User: I'd like to understand what makes a nanobody better against one target, the lasso peptide biosynthesis B2 protein from Actinomycetes. The sequence may be just one domain of it.
Target sequence: MPEPGATDRSRGESFLARLSVGVAFILCLLPPRLLRSTMRVVVSGGKRPTPERAERYRTLVVSVSTLCAGEGCLPRSVASATLARLHGHGLTWCTGIREQPFLAHAWVEVDRTPVGEVTSLEGLRVMLRAAPRYDAAVGELRS
Starting nanobody: EVQLVESGGGLVQAGGSLRLSCVASGIFVNRLNVAWYRQPPGNERDWVATIFLDEIFYADSVKGRFTVSRDNAKNTLYLQMNSLEPEDTATYYCWDKFFNIWGQGTLVTVSS

Predicted complex (target, then binder):
């Protein structure tokens, strides 16, 4: 299911969202272990956002990129975390898989709550996770 | 332009083996979240196996018989199919979720 679409945004918000998407496409070219390490750096020093702010970042990313609005869950999640960090906030970045029915997915969280996911993530096994330092209760999965 | 091209299909007797190839162009195969799907005649596509973030996952129906591997130097994903059964007869496709790109498919027919 496609993500919700356009929203009102300022020219500055549009610029930062597009920059974050561009950065995400570059970062998604990295091998998974290096991507995870980079995401740890991206999110670690960010402050806790409100859930509403976190959802705003994801919505902005979706509003400026057709791929991120559609099937591009990996660049969407990376761009959302990047945009949040440009505003001083840290989102937890996650990837996971479920075999039946098959789903490979990437998303962001605040306080272990997925941000803006319209489909249930029940049954997903988390593969990679990078969490901000403010979320000290979150352990990282073994690489 | 990113393209995926499958090859290696053919006719094989039950119990036999085949190796399918999926050659990627326009992007490196190690940057893709590539899956193998198959479409039996007259049926919907079924997931077979995938590489996601360098881990490999298999459908229950093929575990232990099929193996996925990747050759980065040749930019190719392989599906090694052993102990083939007539119900494995299908057109096999490789697919990348990140770009939503399908190959043209390669037909595998397993005779009794």
């Amino acid at each position: 299911m496609p993500e919700p679409g356009a929203t009102d945004r300022s020219r500055g918000e549009s610029f930062l969202a597009r920059l974050s998407v561009g950065v995400a496409f570059i970062l998604c070219l990295l091998p998974p272990r290096l991507l995870r390490s980079t995401m740890r750096v991206v999110v670690s020093g960010g402050k806790r956002p409100t859930p509403e702010r976190a959802e705003r970042y994801r919505t902005l990313v979706v509003s400026v990129s057709t791929l991120c609005a559609g099937e591009g869950c990996l660049p969407r999640s990376v761009a959302s975390a990047t945009l949040a960090r440009l505003h001083g906030h840290g989102l937890t970045w996650c990837t996971g898989i479920r075999e039946q029915p098959f789903l490979a997915h990437a998303w962001v969280e605040v306080d272990r709550t997925p941000v803006g996911e319209v489909t249930s993530l029940e049954g997903l096994r988390v593969m990679l996770r990078a969490a901000p330092r403010y979320d000290a209760a979150v352990g990282e999965l073994r690489s | 332009e990113v393209q995926l091209v499958e090859s290696g299909g053919g006719l094989v007797q039950a119990g036999g083996s085949l190796r399918l190839s999926c050659v990627a162009s326009g992007i490196f195969v190690n940057r893709l979240n590539v899956a193998w799907y198959r479409q039996p005649p007259g049926n919907e596509r079924d997931w077979v196996a995938t590489i996601f973030l360098d881990e490999i996952f298999y459908a229950d129906s093929v575990k232990g018989r099929f193996t996925v591997s990747r050759d980065n130097a040749k930019n190719t994903l392989y599906l090694q199919m052993n102990s083939l059964e007539p119900e494995d007869t299908a057109t096999y496709y490789c697919w990348d979720k990140f770009f939503n790109i399908w190959g043209q498919g390669t037909l595998v027919t397993v005779s009794s």
How does the starting design sit?

Model: Number each chain sequentially from its first residue. The binder's CDR2 does much of the work. Phe52 lies against the target's Thr95, Ile97, Ala104 and Met127, while its neighbor Leu53 covers Pro32, Thr95, Met127 and Leu128. Asp54 also rests on Pro32, Phe57 covers Ile97, Glu99 and Met127, and Glu55 touches Met127 and pairs its charge with Arg125. Thr50 and the framework's Trp47 meet Phe102. Nearby, framework Asp60 hydrogen-bonds to Gln100 and Lys63 forms a salt bridge with Glu99. On the other side, CDR1's Arg31 sits on Leu29, and in CDR3 Lys97 pairs with Glu71 while Phe98 reaches Cys28, Leu67 and Pro75. All of this, structures and binding effects alike, is calculated; none of it has been measured.

User: Take F28G + F99H first. Phe28 is in CDR1 and Phe99 in CDR3, and neither has a steady contact with the target. What does the pair do to the strength of the complex?

Model: It strengthens it, by prediction, and the mutant becomes the template. Gly28 still touches nothing on the target, His99 only grazes Leu67, and Phe57 loses its contact with Glu99. The contacts don't explain the gain, and the two swaps can't be told apart.

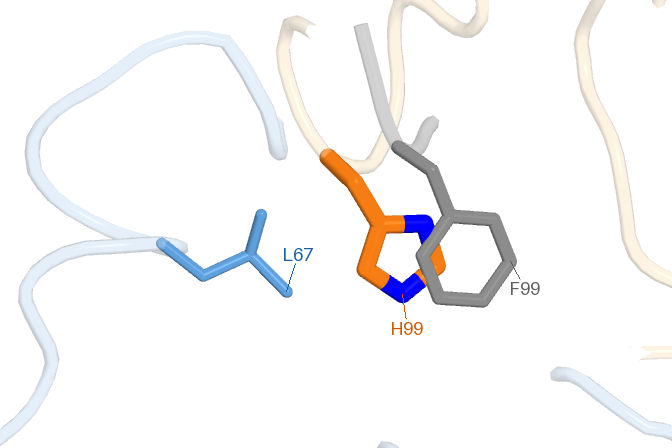
Close-up of F99H in CDR3, with the old side chain gray, the new one orange and the target's Leu67 blue. These views use one predicted model apiece and draw its polar contacts as dashes; some don't hold up in repeat predictions, and the text doesn't count them.

User: On that template, how would binding to the target shift with D54H? Asp54 is the CDR2 residue resting on the target's Pro32.

Model: It would probably weaken, and by a lot. The model no longer finds a placement it trusts, so no new contacts can be read for His54. The swap trades a small, negatively charged side chain for a larger ring, which may not suit this spot, but one contact with Pro32 hardly accounts for so large a loss. The template stays.

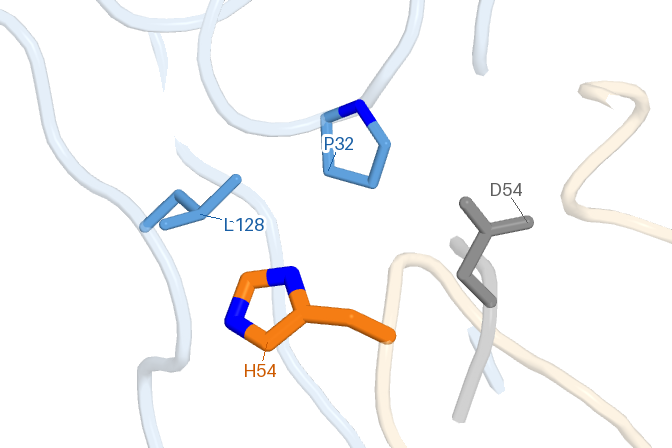
Close-up of D54H beside the target's Pro32 and Leu128.

User: Is N30S harmful or helpful? Asn30 is in CDR1 and has no steady contact with the target.

Model: Neither, apparently: predicted binding is about the same. Ser30 makes no steady contact either, so one small polar residue replaces another away from the interface. The template is kept.

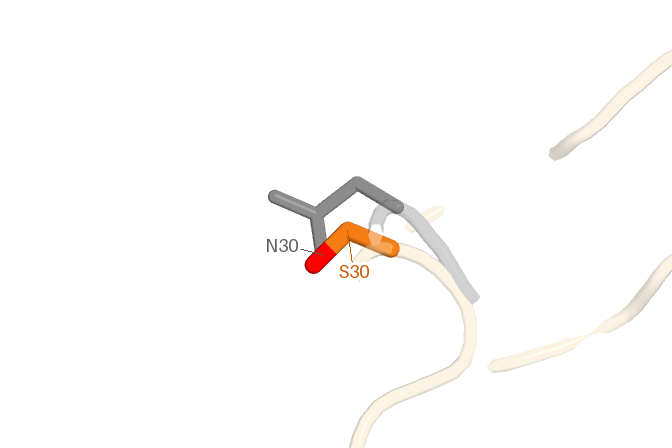
Close-up of N30S in CDR1, where no target residue is near enough to be drawn.

User: Does binding survive F52S intact? In the template, Phe52 lies against Thr95, Ala104, His105 and Met127.

Model: No, the prediction is that it weakens greatly, and the modelled complex loses its defined position. Serine is small and polar, so it probably can't replace the broad nonpolar surface that phenylalanine offers here. The template is unchanged.

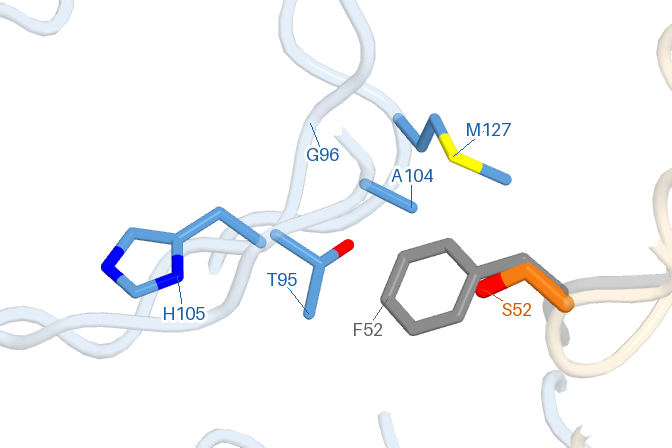
Close-up of F52S laid onto the earlier design's pose, with the target's Thr95, Gly96, Ala104, His105 and Met127.

User: Is the K97S variant a stronger binder than the running best? Lys97, in CDR3, now makes only light contact with Glu71, Gly72, Cys73 and Ala104.

Model: No, it is predicted to be much weaker, with no dependable arrangement of the two proteins. Serine is shorter and uncharged, so the likely cost is losing a positive charge near the target's acidic Glu71. We go on with the same template.

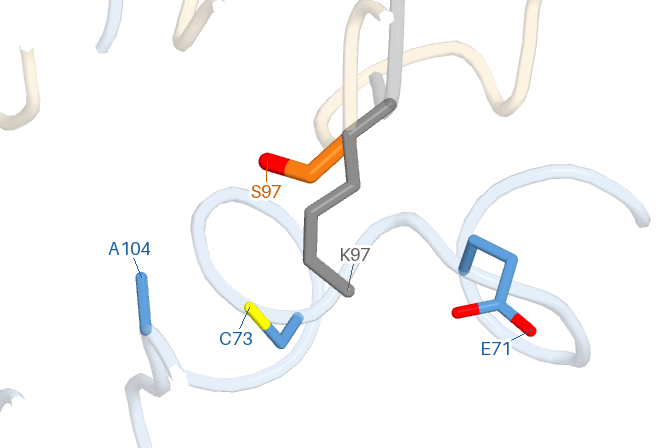
Close-up of K97S near the target's Glu71, Cys73 and Ala104.

User: Following F57E, how does the binder compare with the running best? Phe57 closes over Ile97 and Met127 from CDR2.

Model: It is expected to bind far worse, and its position on the target becomes uncertain. A likely reason is that glutamate puts a negative charge where an aromatic ring had covered two nonpolar side chains. The template holds.

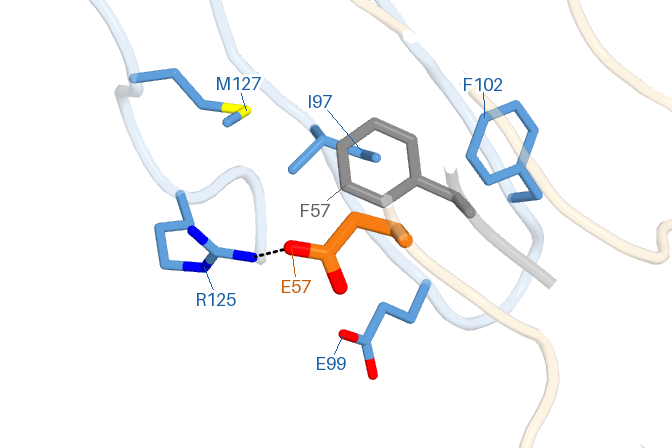
Close-up of F57E with the target's Ile97, Glu99, Phe102, Arg125 and Met127.

User: Back to Phe52, which touches Thr95, Ala104, His105 and Met127. What does the gentler-looking F52L do to the strength of the complex?

Model: It weakens it severely, according to the predictions, and again the pose can't be relied on. Leucine is nonpolar too, so greasiness alone doesn't seem to be enough; the size or flat aromatic face of phenylalanine probably matters. The template remains.

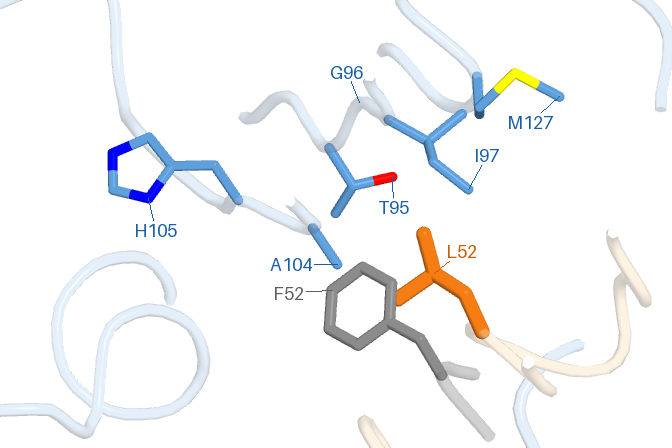
Close-up of F52L with the target's Thr95, Gly96, Ile97, Ala104, His105 and Met127.

User: How would binding shift if the binder took on L53A + K97R? Leu53 covers Pro32, Leu74, Thr95 and Leu128, and Lys97 lightly touches Glu71, Gly72, Cys73 and Ala104.

Model: It would likely weaken, plainly but without collapsing. Ala53 keeps Leu128 and meets Met127, but loses Pro32, Leu74 and Thr95. Arg97 makes light contact with Glu71, Phe102 and Ala104, and Glu55 regains its salt bridge with Arg125. The smaller alanine gives up nonpolar cover, which may be the cost, though the pair doesn't isolate it. The template stands.

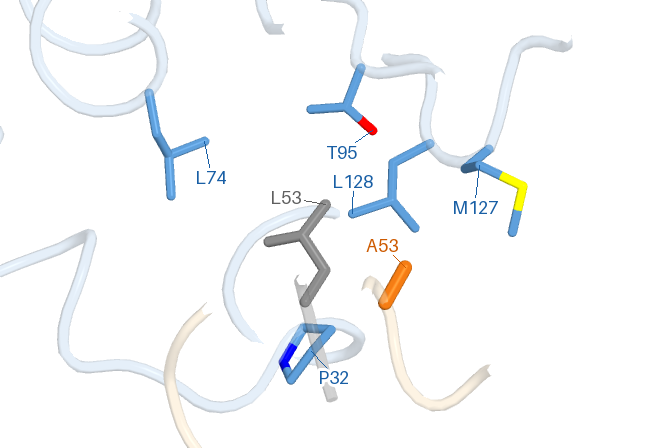
Close-up of L53A with the target's Pro32, Leu74, Thr95, Met127 and Leu128.

User: Is R31T + E55L harmful or helpful? Arg31 sits on Leu29, and Glu55 on Met127.

Model: Harmful, apparently, and strongly so in the predictions, with no trustworthy pose left to read. The pair removes one positive and one negative charge from the binder, and nothing here says which loss matters more. Neither swap is kept.

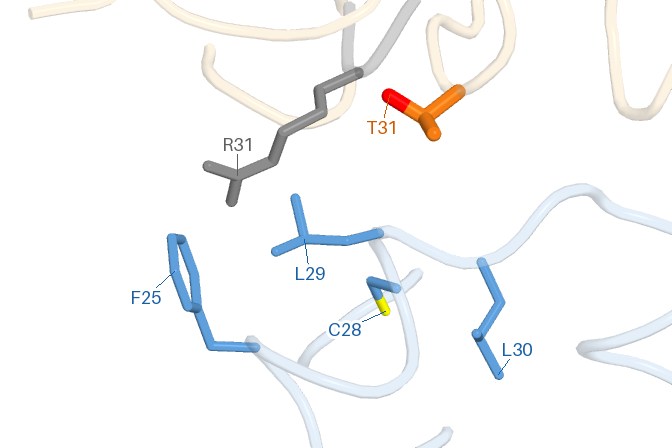
Close-up of R31T with the target's Phe25, Cys28, Leu29 and Leu30.

User: Does binding survive D54F + F57L intact? Asp54 rests on Pro32, and Phe57 on Ile97 and Met127.

Model: No, it weakens sharply by prediction, and the model can't place the mutant with confidence. Leu57 is nonpolar but lacks the aromatic ring, and Phe54 replaces a charge with a bulky ring. Either could be to blame. The template stays in place.

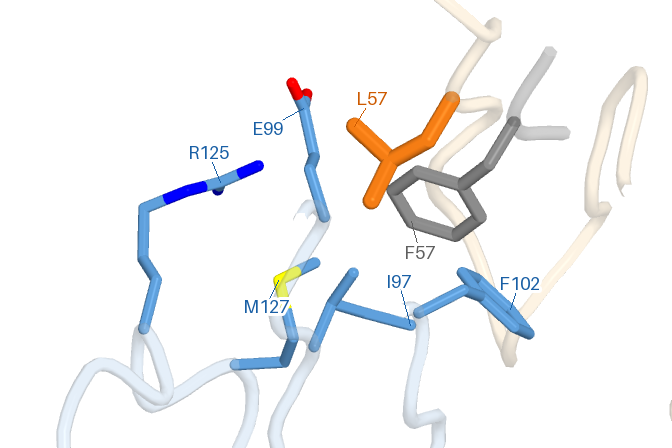
Close-up of F57L with the target's Ile97, Glu99, Phe102, Arg125 and Met127.

User: Is the F52H + F98W variant a stronger binder than the running best? Phe52 has its contacts with Thr95, Ala104, His105 and Met127, while Phe98 now touches only Pro75.

Model: No, it is predicted to be far weaker, and its docking is no longer well defined. Histidine is a smaller, more polar ring than phenylalanine, and tryptophan is a larger one. Either mismatch could contribute, and the pair can't separate them. Both are dropped.

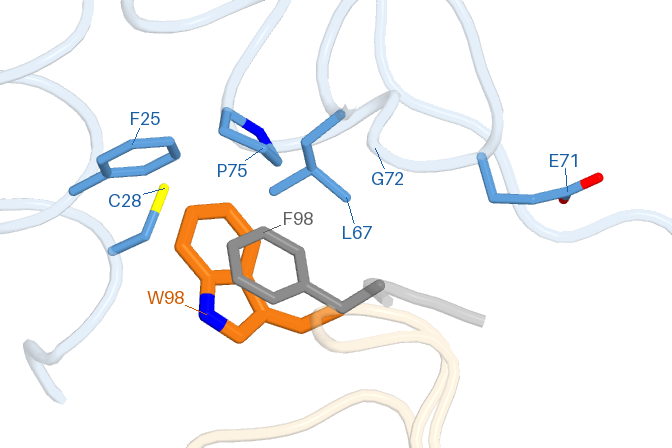
Close-up of F98W with the target's Phe25, Cys28, Leu67, Glu71, Gly72 and Pro75.

User: Following R31K + F57L, how does the binder compare with the template, where Arg31 sits on Leu29 and Phe57 on Ile97 and Met127?

Model: It is expected to bind much worse, again without a reliable pose. R31K keeps the positive charge, so the loss of the ring at position 57 is a reasonable suspect. F57L has still not been tried alone, so that remains an inference. The template carries on.

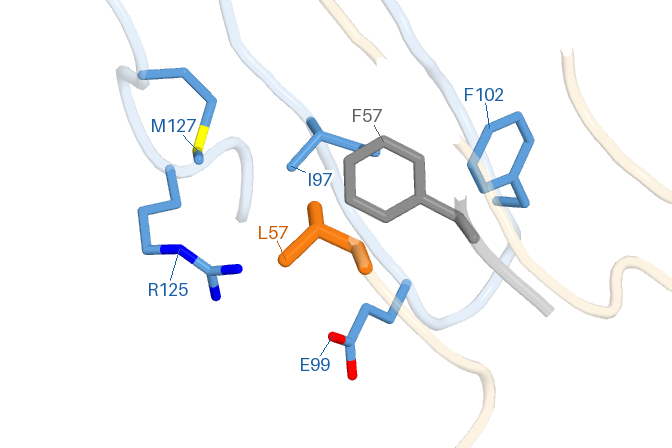
Close-up of F57L, from the mutant that also carries R31K, with the target's Ile97, Glu99, Phe102, Arg125 and Met127.

User: What does W95N + H99D do to the strength of the complex? Both are in CDR3: Trp95 lies on Glu71, and His99 grazes Leu67.

Model: Nothing notable is predicted, although the binder shifts on the target. Asn95 has no steady contact and Asp99 only brushes Pro75. Arg31 gains a hydrogen bond to the backbone of Cys28, and Leu32 gains contacts with Leu74 and Thr95. Meanwhile Leu53 leaves Thr95, Asp54 leaves Pro32, and Asp60 is no longer close to the like-charged Glu99. These gains and losses may roughly cancel. The template is not replaced.

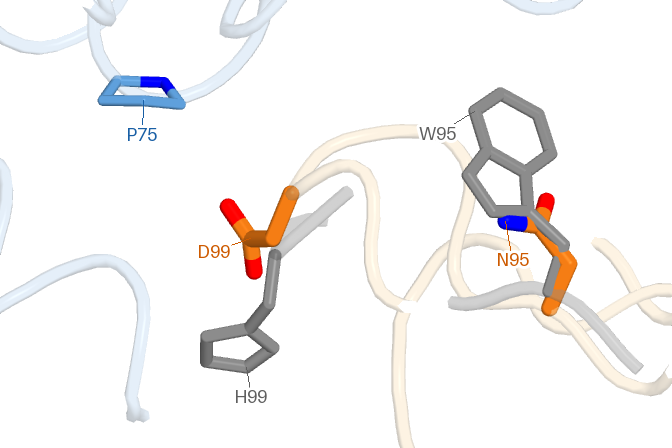
Close-up of H99D and W95N, with the old binder laid onto the new pose and the target's Pro75 drawn.

User: How would binding shift with F52Y, which keeps the ring at the position touching Thr95, Ala104, His105 and Met127?

Model: It would likely weaken, though less than with the other swaps tried there. Tyr52 hydrogen-bonds to Thr95 and still touches Ala104 and Met127, but its contact with His105 is gone. Phe98 also picks up Cys28. The added polar hydroxyl probably costs more in this largely nonpolar spot than its hydrogen bond repays. Phe52 stays in the template.

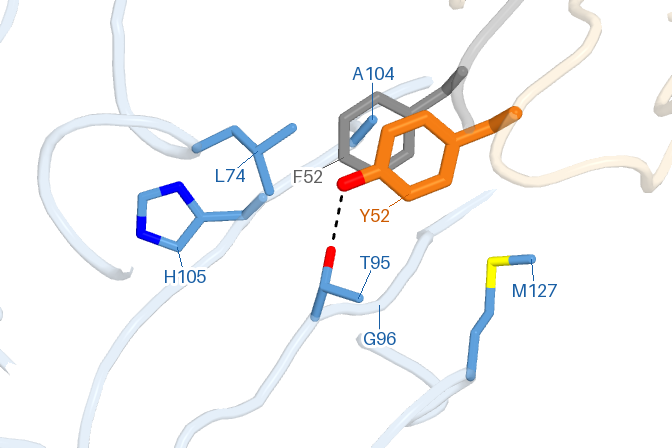
Close-up of F52Y with the target's Leu74, Thr95, Gly96, Ala104, His105 and Met127.

User: Is F98L harmful or helpful? Phe98, in CDR3, rests on Pro75.

Model: Helpful, apparently, and the predicted gain is large, so this mutant is the new template. Leu98 touches Phe25 as well as Pro75, and Lys97 now lies against Glu71. A smaller, nonaromatic side chain may simply fit this nonpolar patch better.

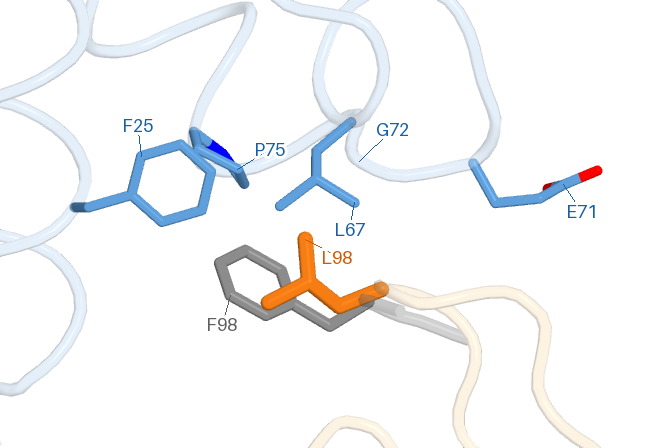
Close-up of F98L with the target's Phe25, Leu67, Glu71, Gly72 and Pro75.

User: From that template, does binding survive T50L + L98F intact? Thr50 touches Phe102, and Leu98 touches Phe25 and Pro75.

Model: No, it weakens greatly in the predictions, and the pose loses its certainty. L98F undoes the previous swap, so a loss from that half is expected. Whether the bulkier, nonpolar Leu50 adds to it can't be told. Leu98 and Thr50 both stay.

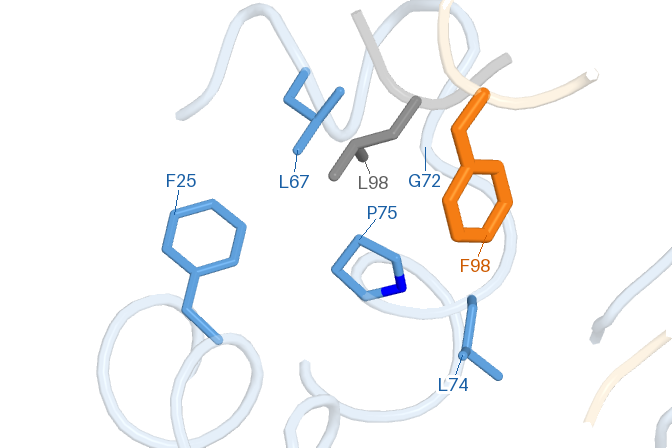
Close-up of L98F with the target's Phe25, Leu67, Gly72, Leu74 and Pro75.

User: Is the K97R + L98I variant a stronger binder than the running best? Lys97 lies on Glu71 and hydrogen-bonds to the backbone of Ala104, and Leu98 touches Phe25 and Pro75.

Model: Yes, it is predicted to be stronger, and it takes over as the template. Arg97 forms a salt bridge with Glu71 and hydrogen-bonds to the backbone of both Glu71 and Ala104. Ile98 keeps Phe25 and Pro75 and adds Cys28, while Asn100 loses its contact with Glu71. Arginine's larger charged group can form more hydrogen bonds than lysine's, which may help, but the two swaps share the credit.

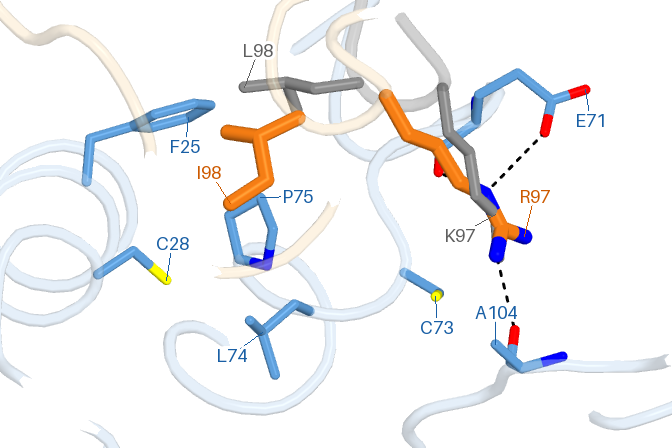
Close-up of L98I and K97R with the target's Phe25, Cys28, Glu71, Cys73, Leu74, Pro75 and Ala104.

User: Following R97Y, how does the binder compare with this template, where Arg97 has its salt bridge with Glu71 and its hydrogen bonds to the backbone of Glu71 and Ala104?

Model: It is expected to bind far worse, and no firm pose remains. Tyrosine is large and polar but carries no positive charge, so it probably can't replace the pairing with Glu71. Arg97 stays.

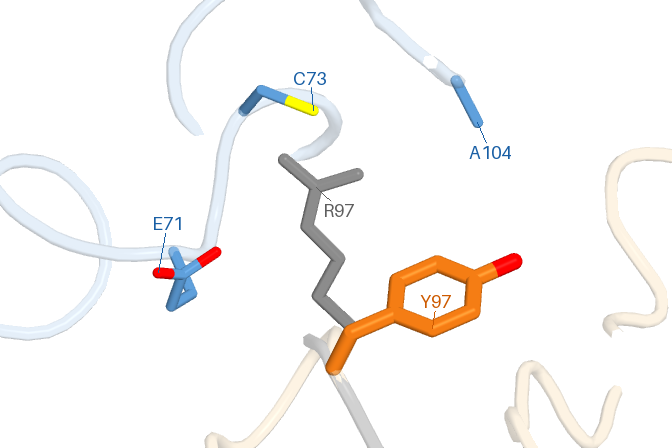
Close-up of R97Y laid onto the earlier design's pose, with the target's Glu71, Cys73 and Ala104.

User: So which design is the best overall, and what does it carry?

Model: It is the mutant with K97R + L98I, built on F98L and, before that, F28G + F99H. Against the starting design, it carries Gly28, Arg97, Ile98 and His99, and its predicted binding is far stronger.
Best design: EVQLVESGGGLVQAGGSLRLSCVASGIGVNRLNVAWYRQPPGNERDWVATIFLDEIFYADSVKGRFTVSRDNAKNTLYLQMNSLEPEDTATYYCWDRIHNIWGQGTLVTVSS

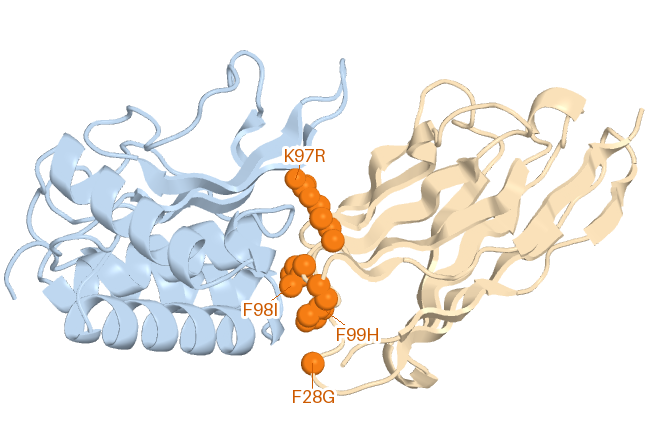
The whole final complex, with the target pale blue, the binder pale orange and the side chains that differ from the start shown as orange spheres.

User: What does this target want from a binder, then?

Model: The predictions favor a large aromatic at position 52, against Thr95, Ala104, His105 and Met127. Phenylalanine is the best residue tried there: tyrosine costs something, while leucine and serine cost far more. Position 57, over Ile97 and Phe102 in the final model, also seems to want phenylalanine. Glutamate fails there alone, and leucine fails in both pairs that include it.

Position 97 wants a long, positively charged side chain facing Glu71. Serine and tyrosine both fail, and arginine does well beside Ile98, though it was never tested alone. Position 98 favors a medium-sized, branched nonpolar residue against Phe25 and Pro75. Leucine clearly beats phenylalanine, and isoleucine is at least compatible with a further gain.

Keep Asp54, since histidine there is costly even though the contacts don't show why. Leu53 is probably worth keeping for its nonpolar cover, and Glu55 for its salt bridge with Arg125, but both were changed only in pairs. Position 30 tolerates a small polar swap, and positions 95 and 99 tolerate being changed together. Above all, avoid trimming or adding charge to the aromatic pair in CDR2, and avoid removing the positive charge that faces Glu71.